An aspartate on a helix near the amino terminus of the target, a phage tail protein from Pseudomonadota, stood out in the binding site, ringed by hydroxyl groups from the starting nanobody. A second helix, also rich in acidic residues, and a short stretch of strand completed the site.

The target sequence was: MKVEKRTIDALADSLAFHAYHFPGTTCTVAIAVMPDGFVAGTGKSACIDPAQFNSDTGYDIAVENARTDAVNRLWEMEGYRLKQAAKQNTL

The starting nanobody was: QVQLVESGGGLVQAGDSLRLSCAASGRTFSSYPMGWFRQAPGKERERVASISITGSRTDYADSVKGRFTISRDNAKRTLYLQMNTLKPEDTAVYYCAAQSFSGKTYWGQGTQVTVSS

Co-folded model of the target and the binder:
Amino acid sequence: MKVEKRTIDALADSLAFHAYHFPGTTCTVAIAVMPDGFVAGTGKSACIDPAQFNSDTGYDIAVENARTDAVNRLWEMEGYRLKQAAKQNTL
Amino acid sequence: QVQLVESGGGLVQAGDSLRLSCAASGRTFSSYPMGWFRQAPGKERERVASISITGSRTDYADSVKGRFTISRDNAKRTLYLQMNTLKPEDTAVYYCAAQSFSGKTYWGQGTQVTVSS
């Protein structure tokens, strides 16, 4: 039994994102949240060179990273759910 | 940071089909929702279709539902619009768009589609 890509795609497309730029730094942190409020992933951005900092770019990168993290978690969580469902013979 | 280039436009007759492509370069095509817009002479640019980051969700303007299909291939960094049963009213410049999470919209330069009766 394997995880269906369309299941992960639907979950991933349902994610909402929130981000915060820490004043005085080049760091922005984002979370990826499922519709029920579960935090599925986190991500951050930072510039090596502070002169290159752009807040929109920092936001976009942090969210992109949070989304990637969440997608990896969704694959893991769905895989575990299927393993438990098969063990319990819930079909 | 994202560059978009449309192709596949041209002159066709009513009832014909045409497929538009949008090639993307730059940072992370596969991370943005995308869409097709069109603008006829003297009219405002209007949304034709939109597609989620994974492609699992799509939405269409009422005027094109059932005739047009939006799709994306994230591995090839390409967005598509399949246009079937074309009508003279579909004549417009068609634009590919991508929207970043911060709300920045990236536009292509457009491709002309002309449908003669």

All structures and binding outcomes described here were predicted by computer, and none was measured. Numbering runs sequentially along each chain, without an antibody scheme. Initially, the binder's CDR2 loop met that aspartate, Asp13, while CDR1 faced target Glu64 and CDR3 lay around target Asp60. Each candidate was made from, and compared with, the best design so far, termed the baseline.

The first candidate carried R27S and T28V in CDR1, where Arg27 had formed a salt bridge and Thr28 a hydrogen bond with target Glu64. Relative to the baseline, predicted affinity was lowered. Neither new residue kept a steady contact, and the binder sat differently, plausibly because both polar links to the glutamate were gone.

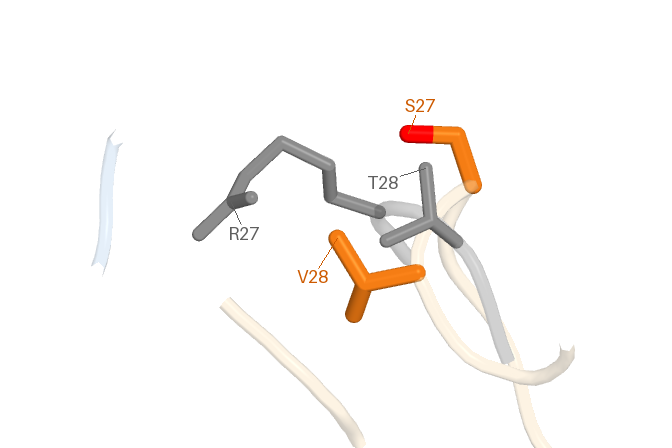
R27S and T28V are shown with the old binder laid onto the new pose, old side chains in gray and new in orange; target residues, blue in other close-ups, are too distant to appear. These views use one predicted model apiece and draw its polar contacts as dashes; only those that persist from model to model count as bonds in the text.

S31K, S52A and S100H altered all three loops, replacing serines that had rested against target Glu64 and hydrogen-bonded to Asp13 and Asp60, respectively. Judged against the baseline, they conferred greatly diminished predicted binding. No reliable pose emerged, so the loss of hydroxyls suited to carboxylates remained only a possible cause.

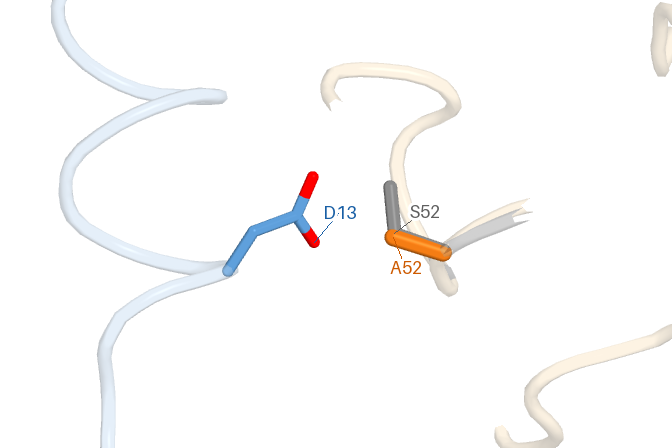
S52A is shown beside target Asp13, with the variant laid onto the earlier pose.

Y32G, T54I and F101E replaced a tyrosine bonded to target Glu64, a threonine bonded to Asp13, and a phenylalanine lying against Phe17, Tyr59, Val63 and Glu64. The variant was predicted to lose much affinity and could not be placed with confidence. A carboxylate would probably suit that largely hydrophobic, acid-rimmed patch poorly, although its effect was not isolated.

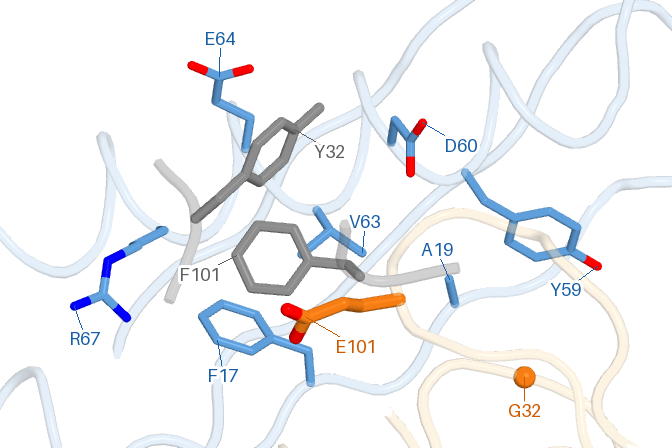
F101E and Y32G are shown with target Phe17, Ala19, Tyr59, Asp60, Val63, Glu64 and Arg67.

In CDR2, S52M and S56F replaced serines that both hydrogen-bonded to target Asp13. Computed binding was far worse than that of the baseline, with no dependable pose. Bulky nonpolar side chains cannot donate such bonds and may have left the aspartate short of partners.

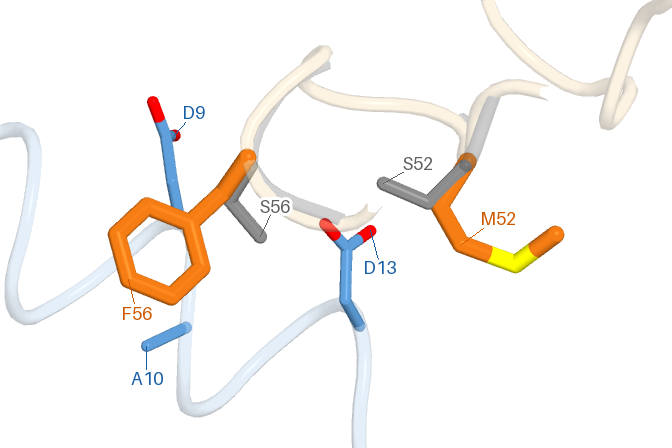
S56F and S52M, overlaid on the earlier pose, are shown with target Asp9, Ala10 and Asp13.

The next candidate combined S31L, T54H and G55S. Binder Ser31 had leaned on target Glu64, Thr54 had touched Asp9 and bonded to Asp13, and Gly55 had grazed Asp13. Predicted affinity was raised, and this became the baseline. His54 kept a backbone bond to target Asp13 and reached Ala12, while Leu31 made a backbone bond to Glu64. Binder Ile53 and Ser56 also gained contacts around Asp13, so a closer CDR2 fit may have outweighed the contacts that binder Arg27, Tyr32 and Phe101 lost with Glu64.

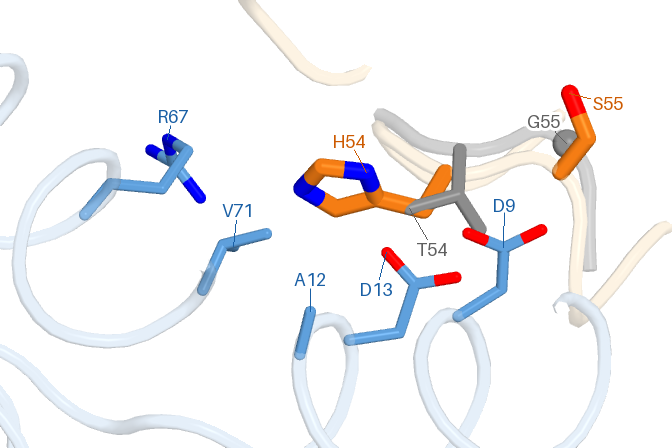
T54H and G55S are shown with target Asp9, Ala12, Asp13, Arg67 and Val71.

F29Y, S30V and the reversion S55G changed residues with only glancing contacts: Phe29 with target Glu64, Ser30 with Asp60 and Glu64, and binder Ser55 with Asp13. Together they conferred improved predicted binding and were carried forward. Val30 settled against target Asp60, Ile61 and Glu64, and Gly55 made a backbone bond to Asp13, whereas Tyr29 stayed peripheral. Binder Tyr32, Phe101 and Ser102 gained contacts too. A small branched side chain beside the target's isoleucine plausibly helped, as may glycine's flexibility.

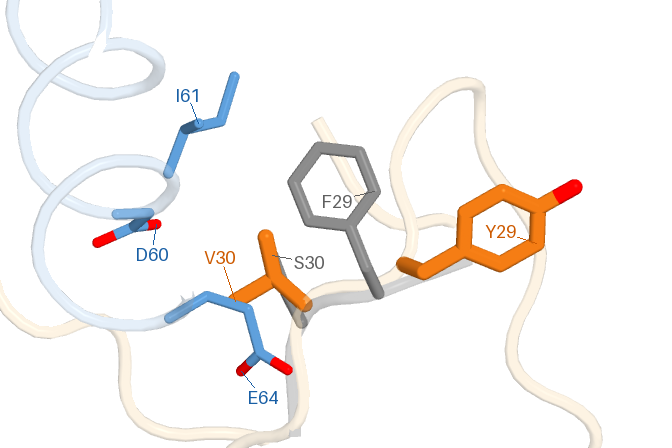
S30V and F29Y are shown with target Asp60, Ile61 and Glu64.

Y29K, V30R and S56Y replaced that peripheral tyrosine, the newly packed valine, and a serine that touched target Asp9 and Ala10 and bonded to Asp13. This variant was expected to lose a great deal of affinity. Lys29 had no steady partner, Arg30 touched only target Asp60, and Tyr56 reached Arg6 but lacked the side-chain bond to Asp13. Poorer packing and that missing bond were likely contributors.

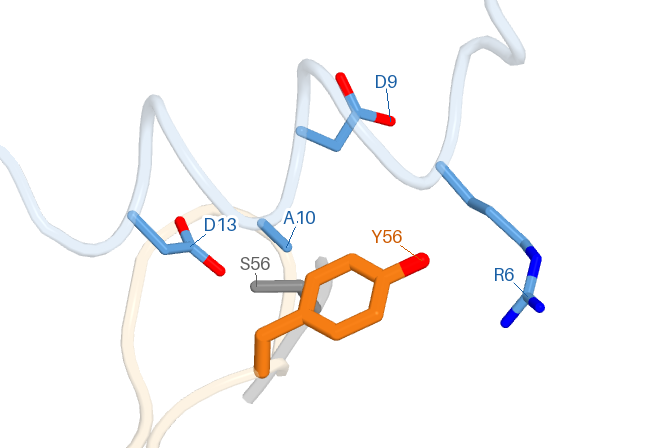
S56Y is shown with target Arg6, Asp9, Ala10 and Asp13.

V30I, R57K and S100R changed the same valine, an arginine bonded to the backbone of target Asp13, and a serine that skimmed Asp60. Modelled binding was on par with that of the baseline, which was retained. Ile30 preserved the valine's contacts, Lys57 only brushed target Asp13 and Ser14, and Arg100 formed a salt bridge with Asp60. Gains and losses may have cancelled, or each may have been small.

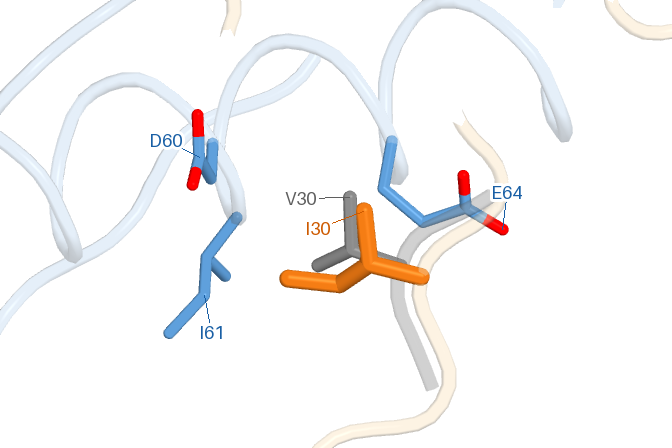
V30I is shown with target Asp60, Ile61 and Glu64.

Y29K was then paired with S102R. Binder Tyr29 had scarcely met target Glu64, while Ser102 in CDR3 had bonded to Asp56 and touched Tyr59. Predicted affinity rose, and both mutations entered the baseline. Arg102 formed a salt bridge with target Asp56, bonded to target Ser55 and still lay against Tyr59; binder Phe101 gained packing with Ala19 and lost it with Asp60. Since Lys29 remained marginal, the arginine seemed the likelier source, though either positive charge could have favored this acidic surface.

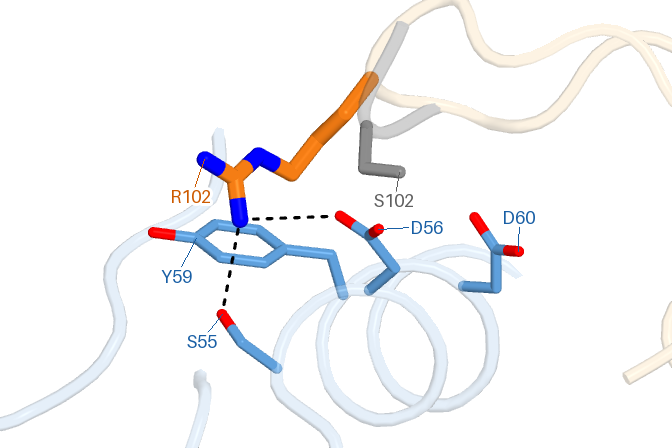
S102R is shown with target Ser55, Asp56, Tyr59 and Asp60.

L31R and I53W replaced a leucine with a backbone bond to target Glu64 and an isoleucine that had one to Asp13 and rested on Arg67. Judged against the new baseline, the pair conferred diminished predicted binding. Trp53 kept the isoleucine's contacts, and Arg31 added a salt bridge to target Glu64 and a bond to Thr68. However, it also approached target Arg67, which lost its bond to binder His54, so charge repulsion or crowding may have outweighed the additions.

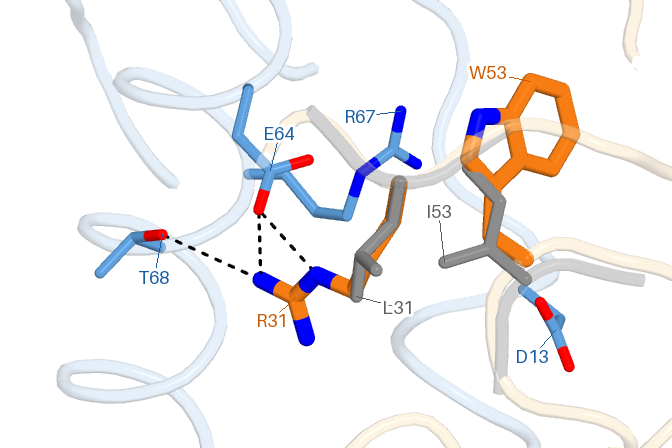
L31R and I53W are shown with target Asp13, Glu64, Arg67 and Thr68.

K29H, G55K and R57D altered the marginal lysine together with Gly55 and Arg57, both hydrogen-bonded to target Asp13. The variant was predicted to lose affinity heavily. His29 had no stable contact, and Lys55 and Asp57 hardly reached Asp13. Losing the glycine may have disturbed the loop, while the charge reversal put an acid near an acid.

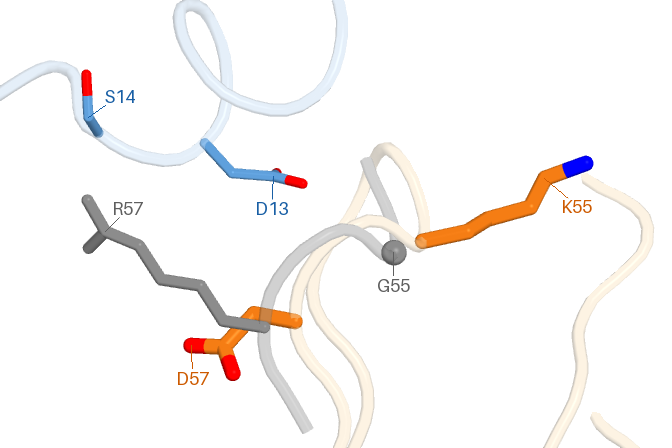
R57D and G55K are shown with target Asp13 and Ser14.

R57L and R102W removed the binder arginines that engaged target Asp13 at one end of the site and Ser55, Asp56 and Tyr59 at the other. Computed binding was far below that of the baseline. Leu57 made little contact, Trp102 lay against target Asp56 and bonded to Asp60, and binder Phe101 lost its backbone bond to Asp60. Neutral side chains apparently substituted poorly for positive charge here.

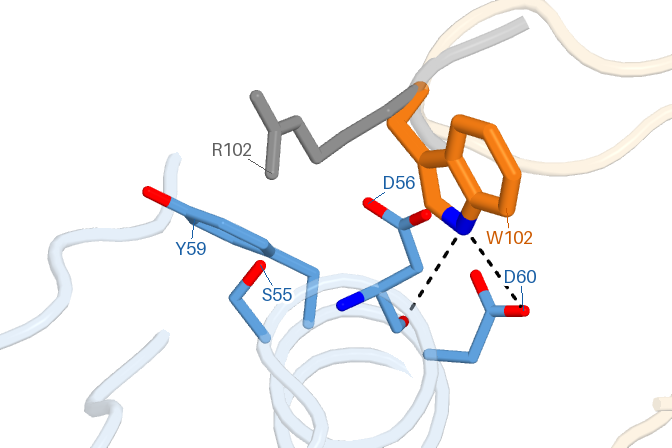
R102W is shown with target Ser55, Asp56, Tyr59 and Asp60.

Another candidate carried S52G and S100L, replacing a serine bonded to target Asp13 and one that only skimmed Asp60. Predicted affinity was sharply lowered. Leu100 found target Tyr59 and Val63, but Gly52 nearly lost touch with Asp13, the pose shifted, and binder Val30, Leu31 and Arg57 each gave up a contact. The new packing evidently could not offset these changes and may itself have encouraged the shift.

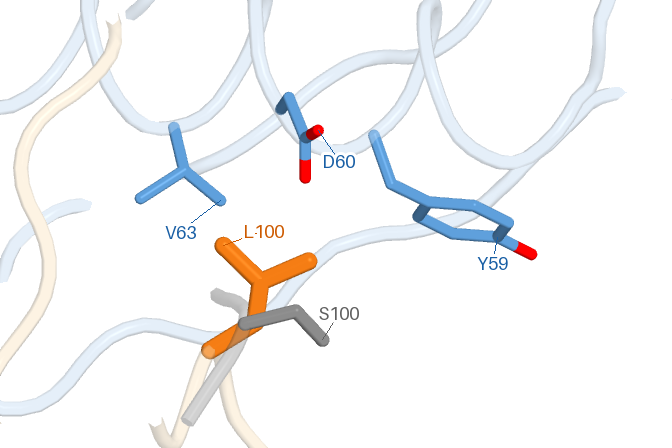
S100L is shown with target Tyr59, Asp60 and Val63, with the old binder laid onto the new pose.

Y32V, S52V and I53E replaced Tyr32, by then bonded to target Asp60, and Ser52 and Ile53, both bonded to Asp13. They conferred greatly diminished binding in the prediction. Val32 had no lasting contact, and Val52 touched target Asp13 without bonding. Glu53 gained a salt bridge to target Arg67 but brought negative charge close to Asp13, which probably compounded the missing hydrogen bonds.

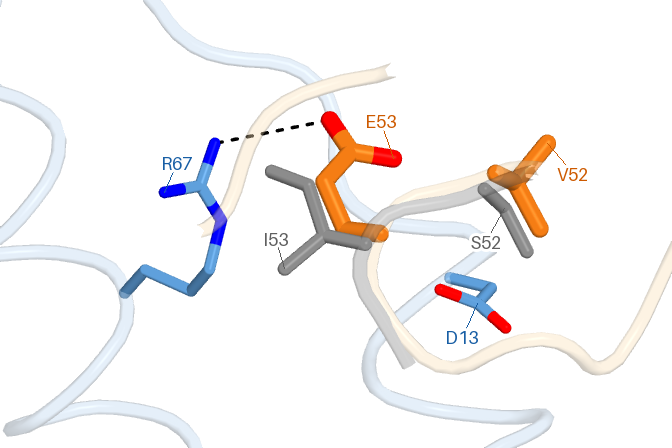
I53E and S52V are shown with target Asp13 and Arg67.

In CDR3, F101Q and R102Y replaced the ring seated on target Phe17, Ala19, Tyr59 and Val63 and the arginine paired with Asp56. The variant was expected to lose much of its affinity, and its placement was uncertain. Removing hydrophobic packing and a salt bridge together offered a plausible explanation.

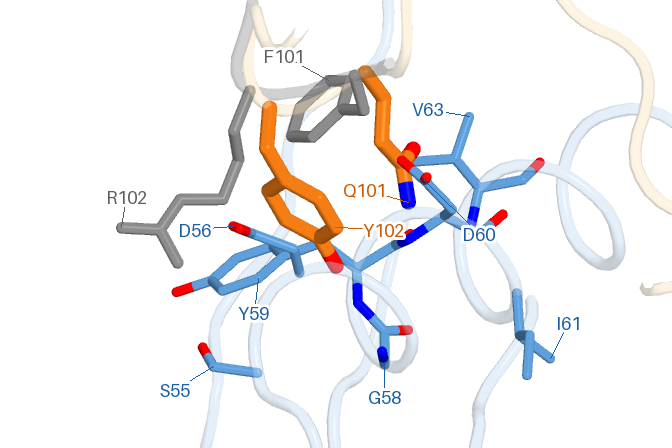
F101Q and R102Y, overlaid on the earlier pose, are shown with target residues including Asp56, Tyr59, Asp60 and Val63.

L31V and S56F changed the leucine with a backbone bond to target Glu64 and the serine beside Asp9, Ala10 and Asp13. Predicted binding was worse than that of the baseline. Val31 kept the backbone bond, while Phe56 spread as far as target Arg6 but offered Asp13 no hydroxyl. Binder Phe101 also lost contact with target Phe17 and Ala19, and either loss may have mattered.

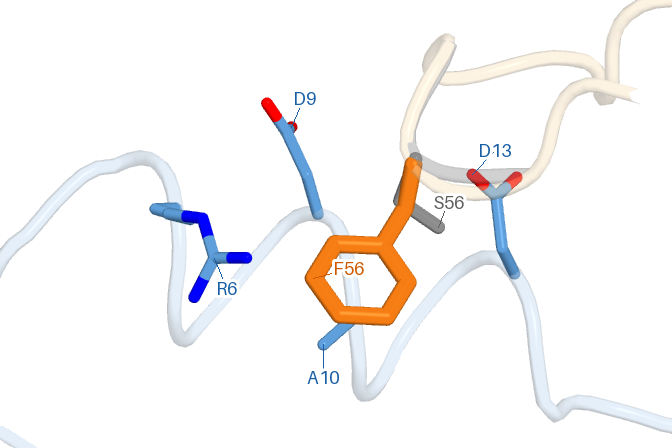
S56F is shown with target Arg6, Asp9, Ala10 and Asp13.

S52R, S56E and F101V replaced both serines bonded to target Asp13 and the ring on the hydrophobic patch. Relative to the baseline, computed affinity was greatly lowered. With no trustworthy pose, the reasons could only be inferred: arginine may have been too large, glutamate repelled by the target's acids, and valine too short to cover the patch.

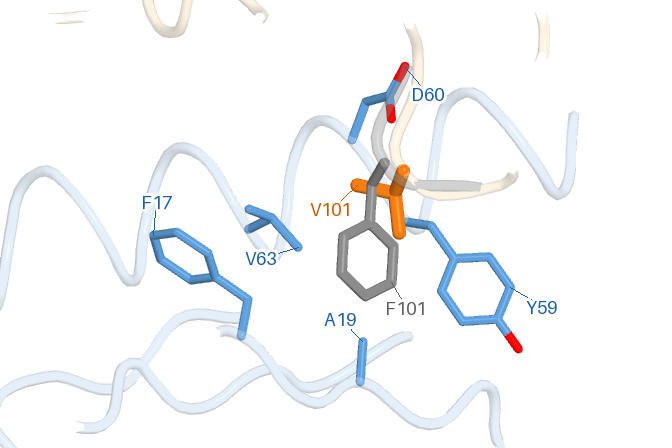
F101V, overlaid on the earlier pose, is shown with target Phe17, Ala19, Tyr59, Asp60 and Val63.

V30S, P33A and H54S changed the valine against target Ile61, a proline without steady target contact, and the histidine spanning Asp9, Ala12, Asp13 and Arg67. They conferred much weaker predicted binding, and no convincing pose was found. The smaller side chains probably surrendered packing, and losing proline may have loosened CDR1.

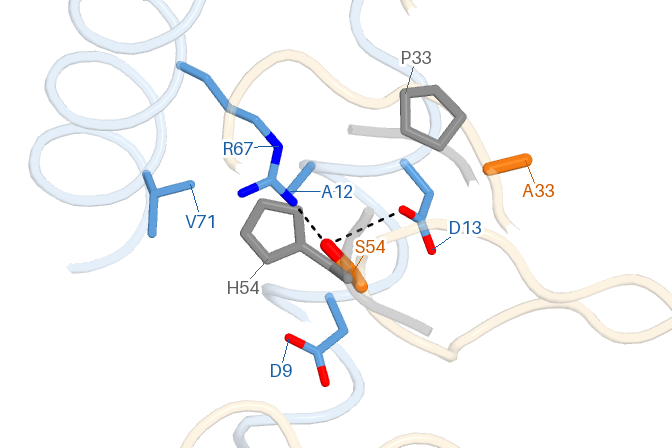
H54S and P33A are shown with target Asp9, Ala12, Asp13, Arg67 and Val71.

V30F, S52N and R57Y replaced the valine against target Asp60, Ile61 and Glu64, and the serine and arginine bonded to Asp13. This variant was predicted to suffer a large loss of affinity. It could not be positioned reliably, so contacts gave no explanation, although crowding and lost positive charge were both possible.

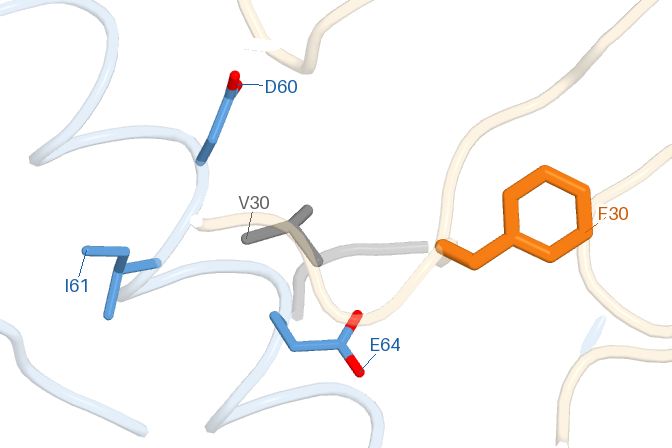
V30F, overlaid on the earlier pose, is shown with target Asp60, Ile61 and Glu64.

The best design overall was therefore the baseline established by Y29K and S102R. It differed from the start by F29K, S30V, S31L, T54H and S102R, and was predicted to bind far better, with a confidently modelled interface.

Its sequence was: QVQLVESGGGLVQAGDSLRLSCAASGRTKVLYPMGWFRQAPGKERERVASISIHGSRTDYADSVKGRFTISRDNAKRTLYLQMNTLKPEDTAVYYCAAQSFRGKTYWGQGTQVTVSS

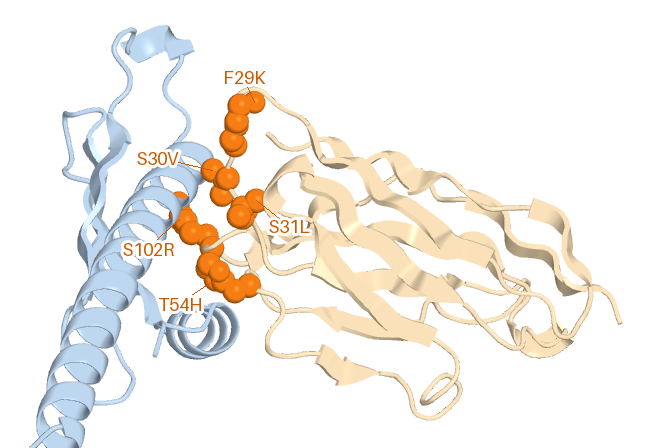
The whole final complex is shown with the target in pale blue, the binder in pale orange and the side chains that differ from the start as orange spheres.

Because mutations always came in groups, the preferences at single positions remained inferences. The predictions favored a CDR2 that surrounded target Asp13 with hydrogen bonds, using small hydroxyl side chains at 52 and 56, isoleucine at 53, glycine at 55 and a histidine at 54 that also reached target Arg67, followed by a positive residue at 57. In CDR3 they favored phenylalanine at 101, on target Phe17, Ala19, Tyr59 and Val63, and arginine at 102, opposite target Asp56. In CDR1 they favored valine or isoleucine at 30, against target Ile61, with leucine at 31 and tyrosine at 32, while position 29 made little contact.

The predictions disfavored candidates that put acidic residues near the target's carboxylates, replaced binder Ser52, Ser56 or Phe101, or removed the positive charge at 57. Larger side chains often added contacts without improving predicted binding. The preferred binder kept a compact polar fit around the aspartate, an aromatic ring on the hydrophobic patch, and positive charge facing the acids while clear of target Arg67.